# Editing a minibinder against a UPF0102 protein

The target is UPF0102 protein SAMN02910369_01729, from Eubacteriales.

Target sequence: MENKRRLGAKWERIVADYLRDQGYVILEMNYRTRYSEIDVVAQDSRDLVFVEVKYRTTAAAGDPLESITPTKIRRIRNAALSFLRDKGYDIDNTSIRFDAVGVLGDKINHIKNAF

Starting binder: MEEKLEEAKEAIRELAKKEGIEKYLDYFFDEFDDLVEDDPDFDFDYFMQDEDLRFFMRFTIKLVKNQ

Backbone model:
Amino acid sequence: MENKRRLGAKWERIVADYLRDQGYVILEMNYRTRYSEIDVVAQDSRDLVFVEVKYRTTAAAGDPLESITPTKIRRIRNAALSFLRDKGYDIDNTSIRFDAVGVLGDKINHIKNAF
Amino acid sequence: MEEKLEEAKEAIRELAKKEGIEKYLDYFFDEFDDLVEDDPDFDFDYFMQDEDLRFFMRFTIKLVKNQ
Repeated sequence: MENKRRLGAKWERIVADYLRDQGYVILEMNYRTRYSEIDVVAQDSRDLVFVEVKYRTTAAAGDPLESITPTKIRRIRNAALSFLRDKGYDIDNTSIRFDAVGVLGDKINHIKNAF
Repeated sequence: MEEKLEEAKEAIRELAKKEGIEKYLDYFFDEFDDLVEDDPDFDFDYFMQDEDLRFFMRFTIKLVKNQ
């Protein structure tokens, strides 16, 4: 039964369910600054994880997850800096990680420390 | 803009010297250039506040050590 809350995009539900099944705690979805964004911020044990999601509906010839553009990597890192500062994290005592999650239909390909 | 850019770089250099982390200067400048490039409305005055500048430098060092 659907809650009265607004449902997010299909990939948001798929990725959130996957990460929760893997034991992650979802902290934020679609965290945005003025010029940058992070698809998911989650806690994996002691690691604060910034996740880039690539979602596709069809099996077109591959767009491998490890091929995230340098510009996209820069923007994710800048958004991570903003998140850490805005939420008051202690940089010296915070373990951070950048992951990529590929979604093709219902299939998940999760690469830890992707960038 | 150009005057503020140079002012921010001097603030980076001065704080790095004060804290004894000059060996990371090239990384600080590279990361700072990336921040400015991605933000047409970059707030130099906010960035140069002591707490924000220190946070930026610690974040940059953490990225270097993780990579």

All structures and effects on binding here are computed predictions, not measurements.

## 1. Glu3→Thr + Ala8→Leu + Asp34→Asn + Leu35→Ile

In the binder's second helix, Asp34 rests against target Arg74, and Leu35 against target Asn78 and Leu81. Glu3 and Ala8, in its first helix, make no steady contact. What does editing all four do?

Result: The modelled interaction is about the same, so the starting binder remains the current lead. Asn34 still meets Arg74, but Ile35 loses Leu81, and binder Pro40 leaves target Tyr35. Those contacts appear dispensable here.

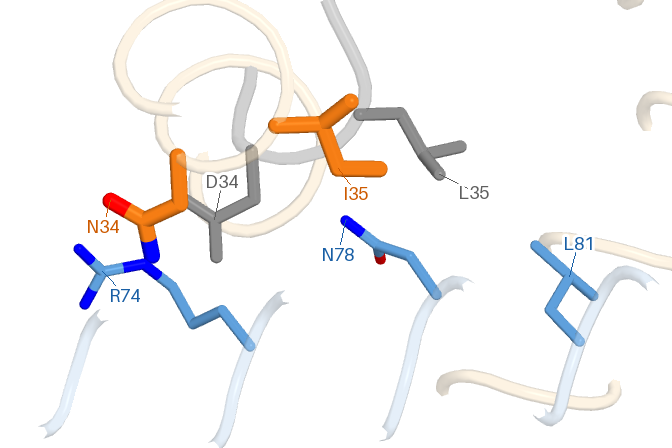
Asp34→Asn + Leu35→Ile near target Arg74, Asn78 and Leu81, with old side chains gray, new ones orange and target residues blue. Here and below, any dashes link polar atoms that lie close in one sampled model; the text follows the consensus of the predictions, so the two can differ.

## 2. Leu35→Glu

What happens when binder Leu35, lying against target Asn78 and Leu81, becomes acidic?

Result: The modelled interaction gets weaker, and the edit is dropped. The binder cannot be placed reliably, so its new contacts are unknown. Holding a charge beside hydrophobic Leu81 is probably costly.

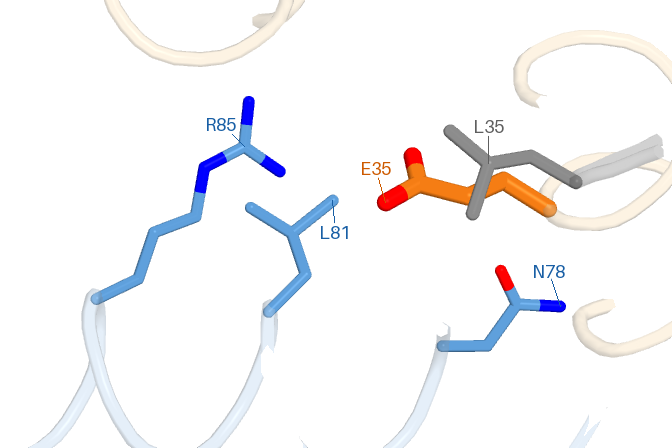
Leu35→Glu near target Asn78, Leu81 and Arg85.

## 3. Leu63→Tyr

Leu63, in the binder's fourth helix, nestles against target Arg77 and Phe98. How does an aromatic ring fare there?

Result: Predicted binding is far weaker, with no trustworthy placement, and Leu63 stays. Tyrosine may be too bulky for the space.

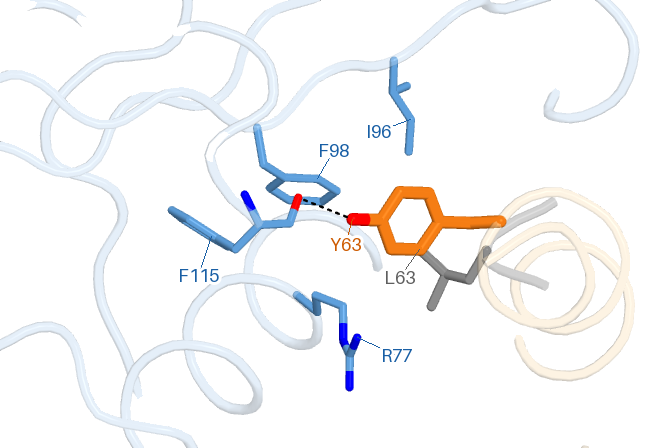
Leu63→Tyr among target Arg77, Ile96, Phe98 and Phe115.

## 4. Arg58→Gln

Binder Arg58, also in the fourth helix, leans on target Ile91. Does its charge matter?

Result: Little changes in the modelled interaction, and the current lead stands. Gln58 also touches Ile91, suggesting that this contact needs no positive charge.

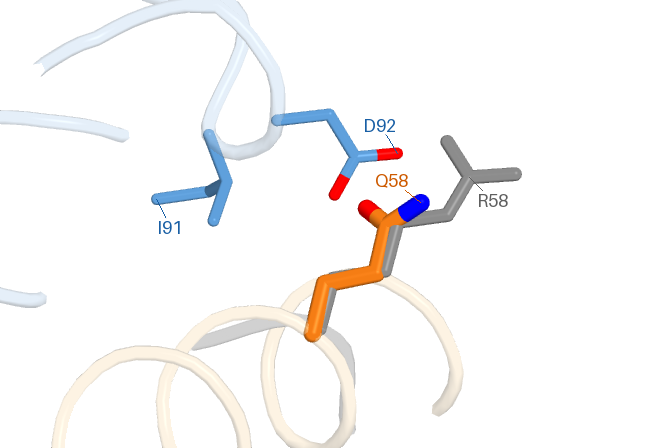
Arg58→Gln beside target Ile91 and Asp92.

## 5. Lys62→Trp

Binder Lys62 hydrogen-bonds to the backbone of target Ile91 and Thr94 while lying along Ile91 and Ile96. What does tryptophan do in its place?

Result: It weakens the modelled interaction and leaves the binder's position uncertain, so Lys62 is kept. A rigid ring probably cannot reproduce lysine's pairing of a slender hydrocarbon stem with an amine that reaches backbone oxygens.

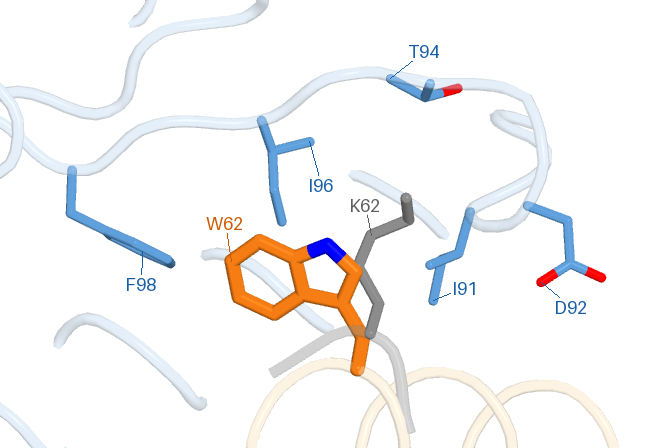
Lys62→Trp near target Ile91, Thr94 and Ile96.

## 6. Asp41→Asn + Arg58→Glu + Leu63→Lys

Asp41, in a binder loop, forms a salt bridge with target Arg34 and a hydrogen bond with Tyr35. Binder Arg58 touches target Ile91, and Leu63 touches target Arg77 and Phe98. What follows from altering the charge at each site?

Result: The modelled interaction becomes much weaker, no dependable arrangement emerges, and the design is set aside. A lost salt bridge or lysine near positive Arg77 could be responsible, but the effects cannot be separated.

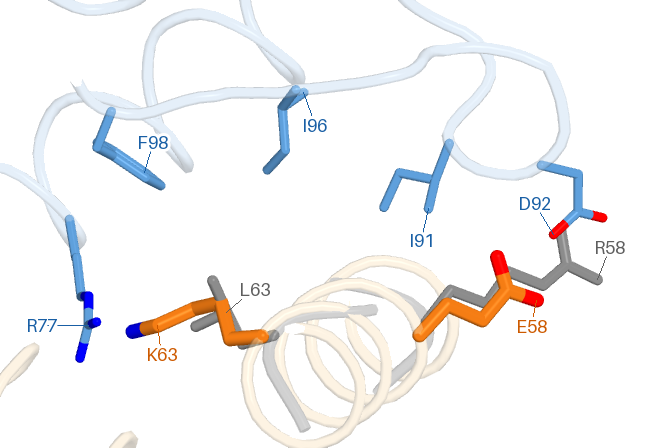
Leu63→Lys + Arg58→Glu near target Arg77, Ile91, Asp92 and Phe98.

## 7. Asp39→Met + Phe55→Ser + Asn66→Asp

From the binder's fourth helix, Phe55 covers target Leu81, Leu84, Arg85 and Ile91, while Asn66 grazes target Ile96. Binder loop residue Asp39 sits against target Tyr35. How does this trio of edits compare?

Result: Predicted binding weakens, and none is kept. The bound geometry is unclear, though small, polar serine plausibly leaves the hydrophobic patch uncovered. The other edits may contribute.

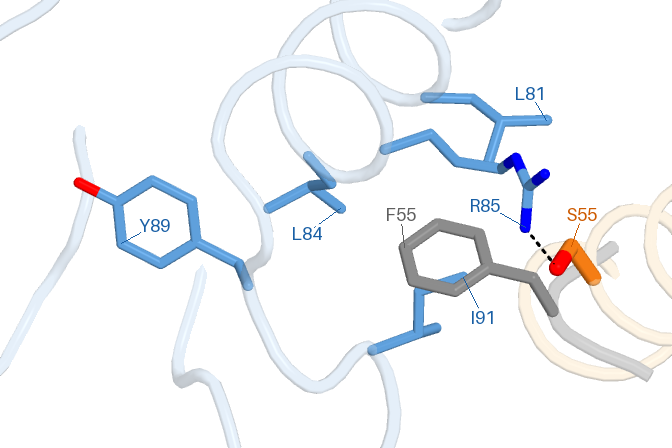
Phe55→Ser facing target Leu81, Leu84, Arg85 and Ile91.

## 8. Glu37→Ile + Phe55→Tyr + Phe59→Pro + Asn66→Phe

Binder Phe55 and Phe59 share target Leu81, Leu84 and Ile91. Binder Glu37 and Asn66 only brush target Arg74 and Ile96, respectively. What comes of replacing them together?

Result: The modelled interaction is far weaker, with no reliable docking, so the current lead is unchanged. Proline is a likely culprit because it both removes a ring and disrupts helices, although this design does not isolate it.

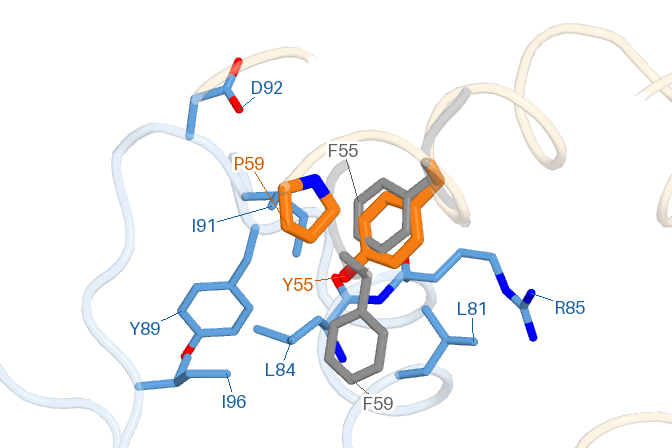
Phe55→Tyr + Phe59→Pro, overlaid on the earlier design's pose, near target Leu81, Leu84 and Ile91.

## 9. Asp39→Asn + Phe59→Met + Lys62→Ser + Gln67→Asn

Binder Asp39 meets target Tyr35, Phe59 sits on the hydrophobic patch, and Lys62 bonds to the target backbone. The binder's terminal Gln67 skims target Arg77. Which way do these edits move the prediction?

Result: They make the modelled interaction much weaker and are discarded. No new contacts can be trusted, but serine seems too short to replace lysine, and methionine may cover the patch less well.

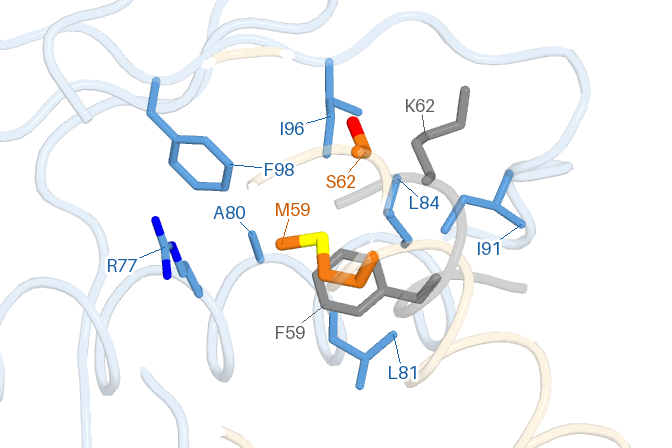
Phe59→Met + Lys62→Ser near target Leu81, Leu84, Ile91 and Ile96.

## 10. Asp34→Tyr + Asp39→Asn + Asp41→Phe + Phe59→Arg

These binder aspartates contact target Arg74, Tyr35 and Arg34, while Phe59 faces target Leu81, Leu84 and Ile91. What if the acids go and an arginine arrives?

Result: Predicted binding drops sharply, without a credible placement, and the current lead holds. Arginine probably suits the hydrophobic patch poorly, and removing acids may reduce attraction to the target's arginines.

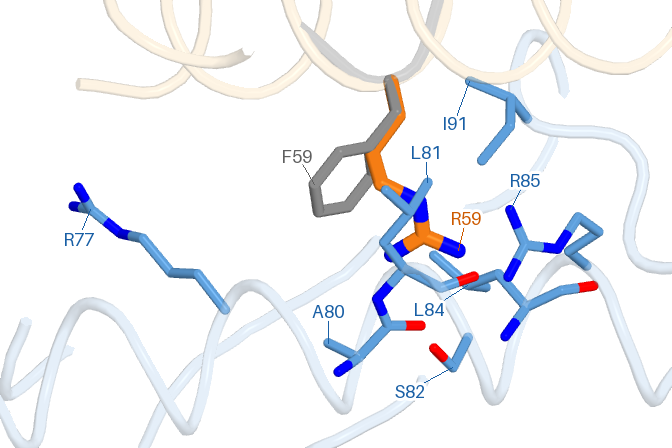
Phe59→Arg, overlaid on the earlier design's pose, near target Ala80, Leu81, Leu84 and Ile91.

## 11. Asp34→Asn + Phe55→Glu + Phe56→Trp + Leu63→Val

Binder Phe55 spans the hydrophobic patch and target Arg85, while its neighbour Phe56 scarcely reaches target Leu81. Binder Asp34 touches target Arg74, and Leu63 touches target Arg77 and Phe98. What is the net effect?

Result: The modelled interaction stays roughly level, and the edits are not adopted. Glu55 forms a salt bridge with Arg85 and retains target Ile91, Trp56 settles on Leu81, and Asn34 keeps Arg74. Binder Asp52 gains a backbone hydrogen bond with Arg85, and Phe59 reaches Arg77. However, Val63 loses Phe98, and binder Leu35 and Asp38 lose their contacts. Gains and losses appear to cancel.

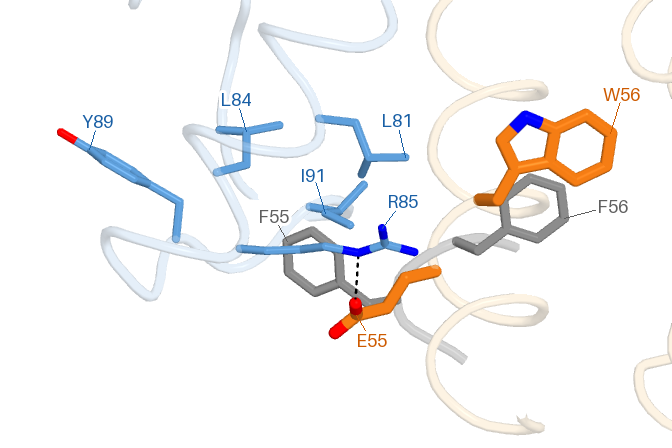
Phe55→Glu + Phe56→Trp near target Leu81, Arg85 and Ile91.

## 12. Phe55→Leu

Binder Phe55 contacts target Leu81, Leu84, Arg85 and Ile91. How does a smaller hydrophobic side chain compare?

Result: Leucine gives a weaker modelled interaction and an unsettled placement, so Phe55 remains. It may cover less surface while offering nothing like the compensating contacts of design 11.

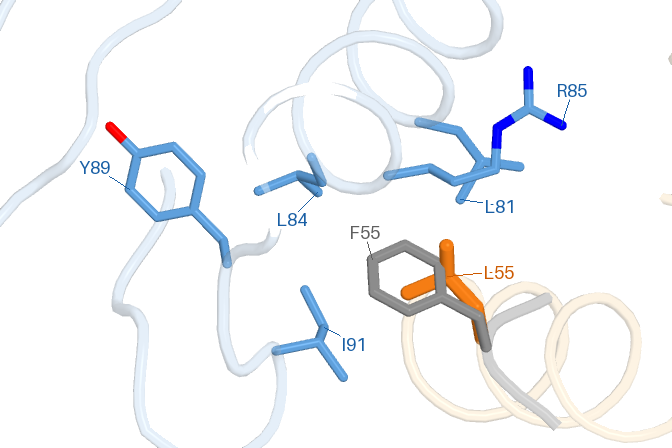
Phe55→Leu facing target Leu81, Leu84, Arg85 and Ile91.

## 13. Asp38→Leu

Asp38, in the binder's second helix, hydrogen-bonds to target Asn78. What happens when it becomes nonpolar?

Result: The modelled interaction gets stronger, making this design the current lead. Leu38 lies against target Arg74, Arg75 and Asn78. Arginines have hydrocarbon stems, and covering them may be worth more than a hydrogen bond that competes with water.

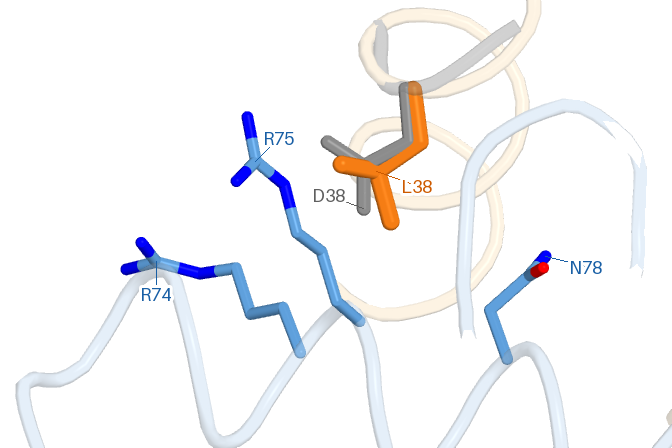
Asp38→Leu beside target Arg74, Arg75 and Asn78.

## 14. Tyr27→Phe + Asp34→Ser + Asp52→Asn

In the current lead, Asp34 both touches target Arg74 and forms a salt bridge with it. Binder Asp52 grazes target Arg85, and Tyr27 has no lasting contact. How do these edits play out?

Result: Predicted binding strengthens, and all three join Leu38 in the current lead. Ser34 stays against Arg74 without the salt bridge, Asn52 still grazes Arg85, and Phe27 remains unengaged. Elsewhere, binder Phe59 gains target Ala80. The helices may sit more snugly, but no single edit can be credited.

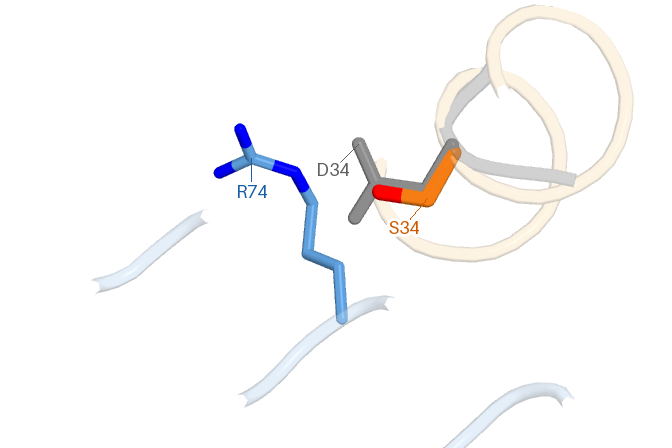
Asp34→Ser beside target Arg74.

## 15. Met1→Gln + Glu31→Gln + Asp50→Glu + Val64→Ala

Glu31, in the binder's second helix, just reaches target Arg77, and the other three have no steady target contact. Do edits at these sites make a difference?

Result: The modelled interaction grows stronger, and all four enter the current lead. Gln31 hydrogen-bonds to target Asn78, and binder Ser34 now does too, including through a backbone atom. This network is a plausible cause, though the other edits, still out of contact, could act indirectly.

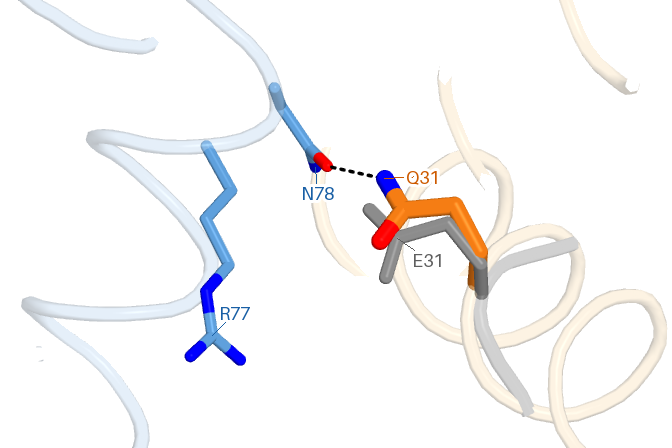
Glu31→Gln near target Arg77 and Asn78.

## 16. Ser34→Asp

Binder Ser34 touches target Arg74 and hydrogen-bonds to Asn78. What does restoring the original aspartate do?

Result: It leaves the modelled interaction far weaker, so Ser34 stays. The salt bridge to Arg74 returns, but binder positions 31 and 34 both lose their bonds to Asn78. In this setting, the neutral network appears more valuable than the charge pair.

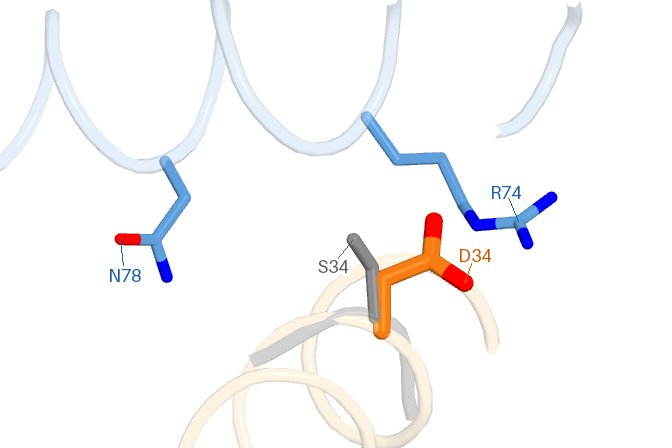
Ser34→Asp near target Arg74 and Asn78.

## What the predictions favor

Design 15 is the best overall, with far stronger predicted binding than the start and a confidently modelled interface. It carries the edits of designs 13, 14 and 15.

Final binder: QEEKLEEAKEAIRELAKKEGIEKYLDFFFDQFDSLVELDPDFDFDYFMQEENLRFFMRFTIKLAKNQ

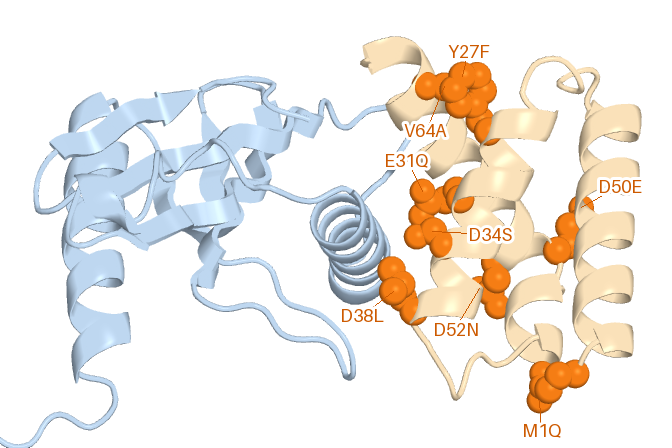
The whole final complex, with the target pale blue, the binder pale orange and side chains that differ from the start as orange spheres.

On the binder's fourth helix, the predictions favor phenylalanines at 55 and 59 over target Leu81, Leu84 and Ile91. They also favor lysine at 62 for the target backbone, and a modest aliphatic side chain at 63 beside target Arg77 and Phe98. Position 58 accepts glutamine, although the final Arg58 pairs with target Asp92.

On the second helix, they favor hydrophobic residues at 35 and 38, with neutral hydrogen-bonding residues at 31 and 34 around target Asn78. Binder Asp39, Pro40 and Asp41 retain the loop's contact with target Tyr35 and Arg34, though none is tested alone.

The predictions argue against acids at 35 or, with the Asn78 network present, at 34. They also disfavor bulky rings at 62 or 63 and shrinking Phe55 without compensation. Despite this target's many arginines, an acid is not automatically the preferred partner.